Side-chain variants of a minibinder against an OmpR/PhoB-type domain-containing protein

The target is an OmpR/PhoB-type domain-containing protein from Novosphingobium, and the sequence used may represent a single domain of it. The binding site consists of β-strands and an adjoining loop.

Target sequence: MATANSPSDDTPHELSGVVVGWKHRAFARNIHLTVQSSKTPRPTPEAIDTHHLLMTRNQALLLANYLMRVTGQQLPPRRRRTLWQRLFG

Starting minibinder, 93 residues: SRTVEIVERRPGRVVLRVRTPSGTYYATLEPVSEQPQLIEVVARDARGRQLETEFHVPVFEEDVGEGGPNAPIPEYVLARALVFLEEEIAEHQ

In silico complex, binder last:
């Protein structure tokens, strides 16, 4: 019996923002990752969204490995790139 | 009612104190060793016990500059640390 179809919530399920902090708690085979994001550069408490993400240790490792590959493939910062980063902002 | 005070501020270190009706709490902000673009925030109660695991705040490279681990901690980091501390206080109770 797979008919427990909740209607799609009309509430948007997408949030966007810049990651501005994180913390974790590990227990057994799980990681609880808490991520904060902000849509504005101004640091107001009301402008910070908090995301609670529960994942298995293996899911955390898979995500971490993916992020390492993506950042490594997109030319990690170098000293000359640091000068360009400062010039452009 | 709640009050927030900076009780220590020096290069590479800030300590915040939050007084609430349920108790007094502290947050210590310092750069991670060898990664000065990452500020570690640790929340403690009045007895000095750490409430949970530490919180990390990345900062822009230009805010580290030539000071490295001794750079002033940016104001936006303090704001983020306060949100973290308020959440820890709520969960601790």

All structures and outcomes here are computed predictions, and none was measured. In the starting complex, binder strand 5 pairs with a target strand through a backbone hydrogen bond between His56 and target Trp22, while binder helix 1 lies against target residues including Val20, Lys23 and Pro45. Each step alters the running best, initially this design, and is compared with it.

Step 1 is P72W+A90E, at loop and helix positions with no persistent target contact. Predicted binding is essentially unchanged, and neither swap is kept. The new residues also fail to engage the target, which probably explains the result.

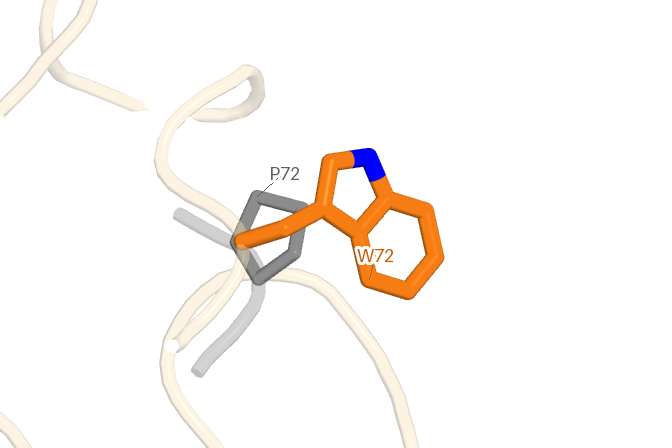
P72W is shown with the old side chain gray and the new one orange; target residues, blue in close-ups, are too distant to be drawn. Here and below, any dashes link polar atoms that lie close in one sampled model; the description keeps to bonds found in a majority of the models.

Step 2, F84R+E88M, replaces two helix residues that meet target Lys23, Phe84 by packing and Glu88 by a salt bridge. The pair is expected to hurt and is dropped. The variant cannot be placed reliably on the target, possibly because adding a positive charge and removing a negative one disfavors the approach to Lys23.

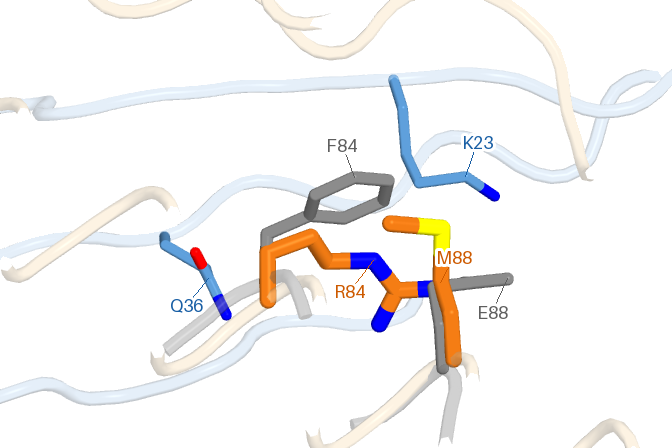
F84R+E88M is shown with target Lys23 and Gln36.

In step 3, T53R+E61F, the original Thr53 hydrogen-bonds to the backbone of target His24, and Glu61 grazes target Thr82, Gln85 and Arg86. The variant is a poorer predicted binder, so the start stands. No dependable complex emerges. Arginine near target Lys23 and Arg25 may be repelled, although the swaps are not tested separately.

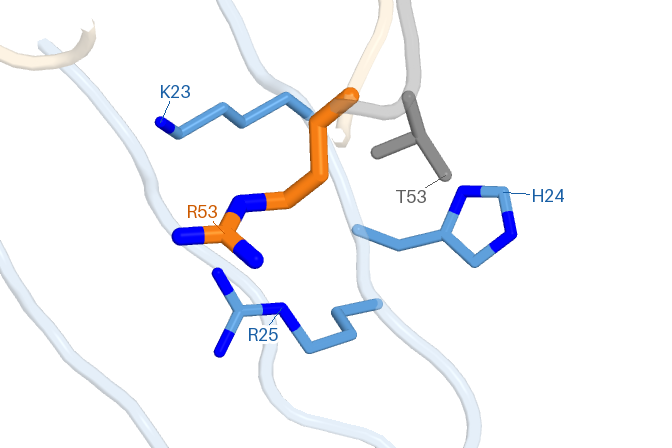
T53R is overlaid on the earlier pose with target Lys23, His24 and Arg25.

Step 4 is F55M+E88F. Phe55 in strand 5 rests against target Gly21, Trp22, Lys23 and Gln36, and Glu88 pairs with that lysine. The combination is predicted to strengthen binding and becomes the running best. Met55 makes only light contact and Phe88 none that persists, but the binder shifts. Its Phe60 now meets target Pro41, and its Glu62 and Asp63 form salt bridges with target Arg42, while its Val83 leaves target Ile48. The new loop contacts plausibly outweigh the losses.

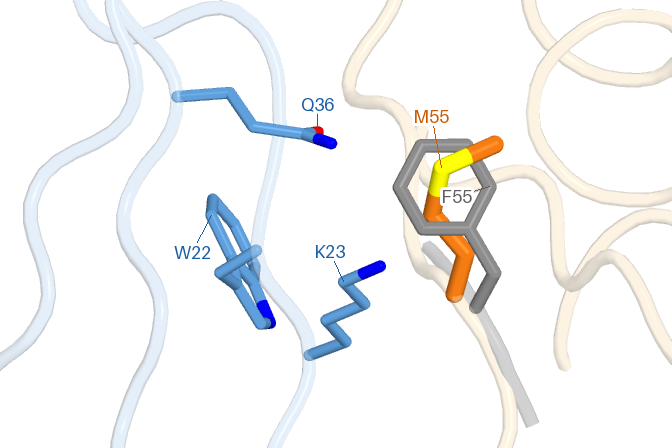
F55M is shown with target Trp22, Lys23 and Gln36, the old binder overlaid on the new pose.

Step 5, E34F+P58D, alters a loop glutamate that brushes target Pro76 and a strand proline seated against target Val20 and Trp22. The variant is comparable by the score and is not retained. Neither new residue holds a contact. The binder shifts, and the backbone bond to target Trp22 passes from His56 to Met55, a rearrangement that may offset the lost packing.

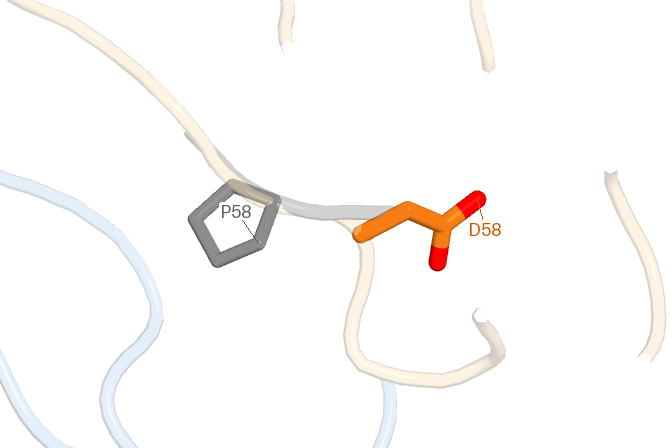
P58D is shown with the old binder overlaid on the new pose and no target residue near enough to draw.

Step 6 is L38F+F60L. Leu38 in strand 4 contacts target Trp22, and Phe60 lies against target Pro41 and Arg42. These swaps are predicted to weaken binding greatly and are discarded. The binder's placement becomes uncertain. Crowding at Trp22 or a poorer fit against the target loop could be responsible.

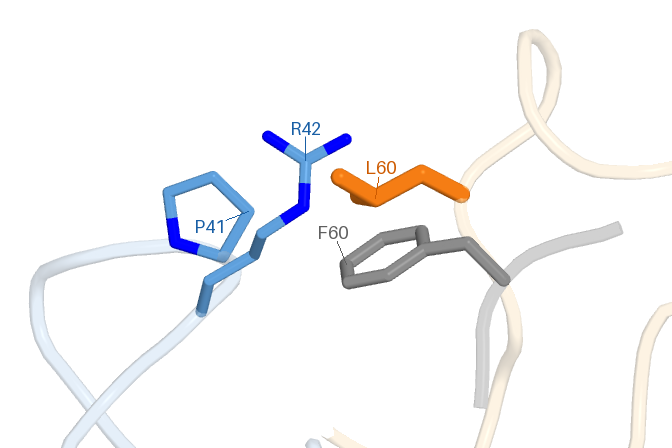
F60L is shown with target Pro41 and Arg42.

Step 7, E34H+Y76Q, changes the glutamate near target Pro76 and a helix tyrosine that leans on target Arg42. The variant is far inferior by the score and is set aside. It has no well-defined pose, perhaps because glutamine lacks the broad ring that tyrosine offers the arginine.

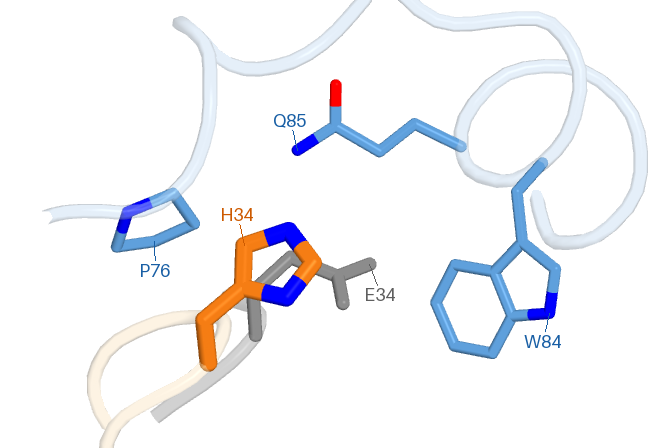
E34H is overlaid on the earlier pose with target Pro76, Trp84 and Gln85.

Step 8 changes only that tyrosine beside target Arg42, with Y76K. This is expected to hurt severely, and Tyr76 stays. Again no reliable complex forms. Lysine brings a like charge to the arginine, but the similar result in step 7 suggests that losing the ring also matters.

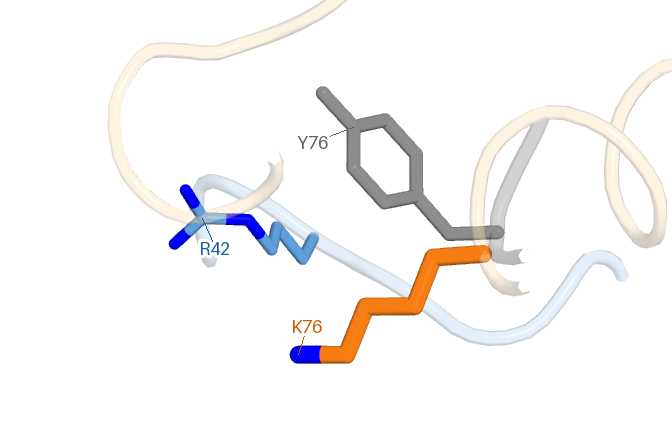
Y76K is overlaid on the earlier pose with target Arg42.

Step 9 is M55L+F60P+F84D. Met55 skims target Trp22, Lys23 and Gln36, Phe60 covers target Pro41 and Arg42, and Phe84 lies along target Lys23. The result is a better predicted binder, and all three swaps carry forward. Leu55 and Pro60 preserve their predecessors' contacts, while Asp84 forms a salt bridge with Lys23 as binder Glu87 loses its own. This charge pairing may contribute, though no swap is isolated.

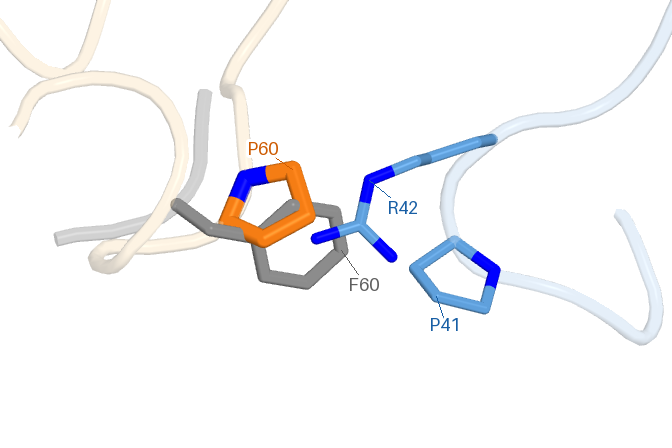
F60P is shown with target Pro41 and Arg42.

In step 10, V57N+P58M+E62D, the original Val57 lightly touches target Val20 and Gly21, Pro58 sits against target Val20 and Trp22, and Glu62 pairs with target Arg42. Predicted binding weakens sharply, and the running best is unchanged. Asn57 remains marginal, and Met58 keeps the packing and adds a backbone bond to Val20. However, the shorter Asp62 scarcely reaches Arg42, and binder Arg80 loses its packing against Val20 and its hydrogen bond to target Gln36. These losses probably dominate.

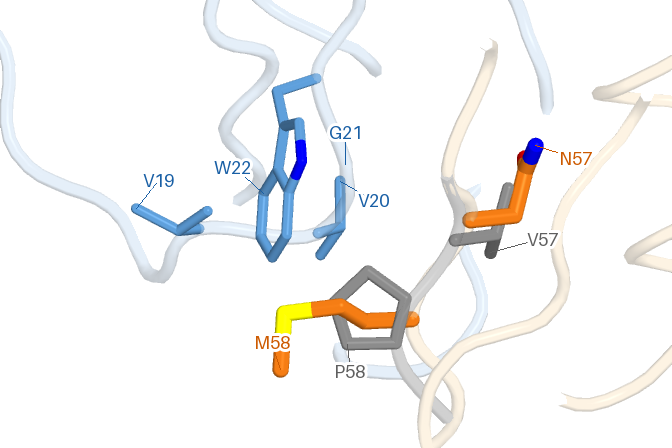
V57N+P58M is shown with target Val19, Val20, Gly21 and Trp22.

Step 11, L55V, replaces a leucine in glancing contact with target Trp22, Lys23 and Gln36. The variant is a much poorer predicted binder and is dropped. Its pose is unresolved, an effect that such light contacts do not explain.

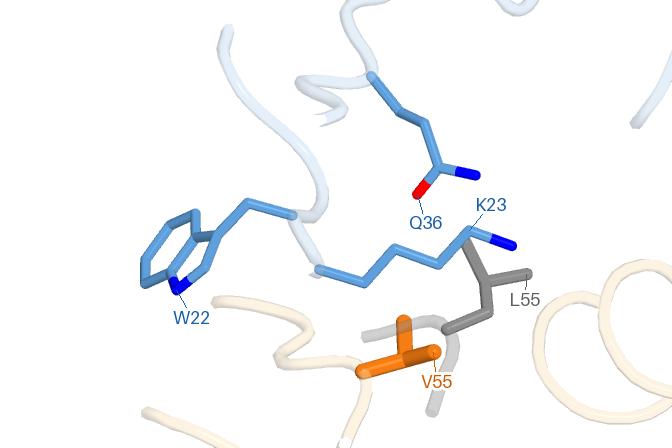
L55V is shown with target Trp22, Lys23 and Gln36.

Step 12, F88E, restores the starting residue where phenylalanine has no lasting target contact. The swap is expected to help and is kept. Glu88 only just reaches target Lys23, and binder Thr53 moves from target His24 to Arg25. An acid likely suits these basic surroundings better than an unpartnered ring does.

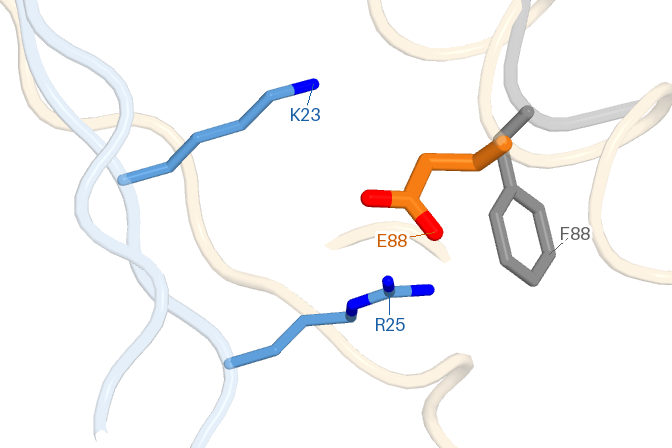
F88E is shown with target Lys23 and Arg25.

Step 13 is T53D+L55Q+P58A. Thr53 contacts target Arg25, Leu55 grazes target Trp22, Lys23 and Gln36, and Pro58 meets target Val20 and Trp22. By the score the variant is greatly inferior, and it is not kept. Asp53 turns to target His24, Gln55 presses on Lys23, and Ala58 gains a backbone bond to Val20 but leaves Trp22. Losses elsewhere may be decisive: binder Asp84 gives up its salt bridge, and binder Pro60 and Ala79 their packing against target Arg42 and Pro45, respectively.

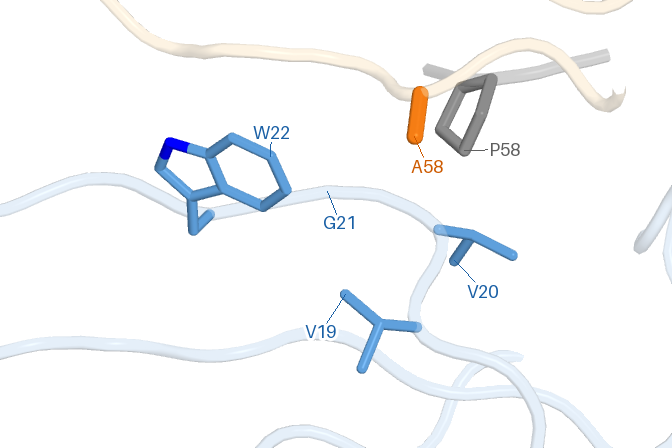
P58A is shown with target Val19, Val20, Gly21 and Trp22.

Step 14, T53L+R80F, replaces the threonine beside target Arg25 and a helix arginine. Arg80 hydrogen-bonds to target Gln36 and the Val20 backbone, and lies against target Val20 and Ile48. The pair is predicted to weaken binding substantially and is rejected. No trustworthy pose remains, plausibly because phenylalanine cannot supply those hydrogen bonds, although Leu53 may contribute.

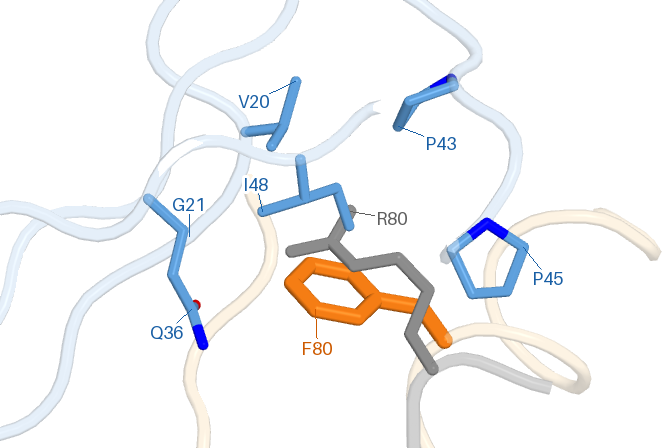
R80F is shown with target Val20, Gly21, Gln36, Pro43, Pro45 and Ile48.

Step 15 is E54Q+L55F. Both old residues brush target Trp22 and Lys23, with Glu54 also near target His24 and Leu55 near target Gln36. This is a far poorer predicted binder and is discarded. Gln54 stays peripheral, Phe55 settles against Lys23, and binder Glu88 gains a salt bridge to target Arg25. As in step 13, binder Asp84 loses its salt bridge and Ala79 its packing, suggesting that closer contact from position 55 competes with Asp84 for the lysine.

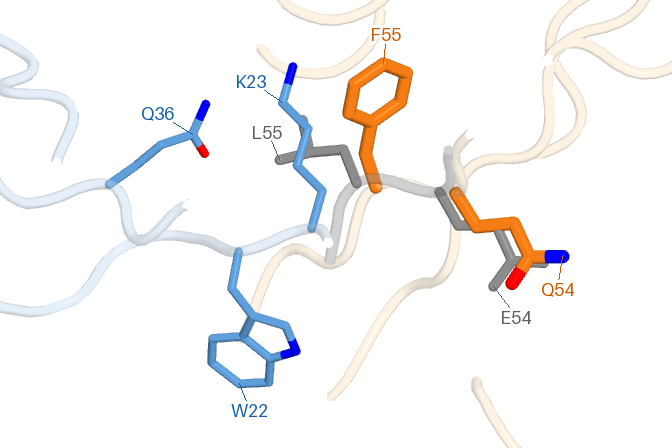
E54Q+L55F is shown with target Trp22, Lys23 and Gln36.

Step 16, E54V+E91W, replaces two glutamates in slight contact, Glu54 with target Trp22, Lys23 and His24, and Glu91 in the helix with target Arg25. The variant is superior by the score and becomes the running best. Val54 remains peripheral, whereas Trp91 lies against Arg25. Binder His56 adds a hydrogen bond to the Trp22 backbone, and binder Arg80 reaches target Pro45. An indole ring suits the flat face of arginine and valine favors an extended backbone, so either swap could contribute.

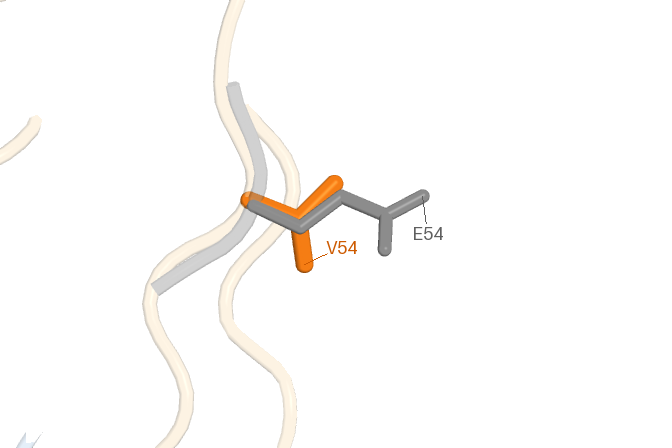
E54V is shown with no target residue near enough to draw.

The step 16 variant is the best overall and a far better predicted binder than the start. It carries E54V+F55L+F60P+F84D+E91W, and its interface is modelled with confidence.

Final sequence: SRTVEIVERRPGRVVLRVRTPSGTYYATLEPVSEQPQLIEVVARDARGRQLETVLHVPVPEEDVGEGGPNAPIPEYVLARALVDLEEEIAWHQ

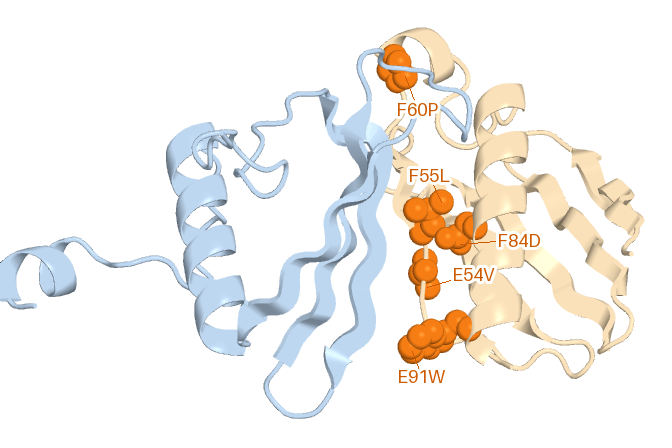
The final complex is shown with the target pale blue, the binder pale orange and side chains that differ from the start as orange spheres.

The predictions favor a binder that pairs its backbone with target Trp22 through His56, flanked by nonpolar Leu38 and Pro58, and that meets the target's basic residues with acids and rings. Target Arg42 takes salt bridges from Glu62 and Asp63 and packing from Pro60 and Tyr76. Target Lys23 pairs with Asp84, Glu87 and Glu88 in the final model, and target Arg25 is met by Glu52 and Trp91. Binder Arg80 supplies hydrogen bonds to target Val20 and Gln36, while the small nonpolar Ala79 and Val83 cover target Pro45.

Single swaps give the clearest predicted preferences on the binder: tyrosine over lysine at 76, leucine over valine at 55, and glutamate over phenylalanine at 88. Combined swaps suggest, less firmly, avoiding arginine at 53 or 84, phenylalanine at 38 or 80, glutamine or phenylalanine at 55, and a shorter acid at 62. An extra backbone hydrogen bond is not expected to compensate when salt bridges and packing are lost with it.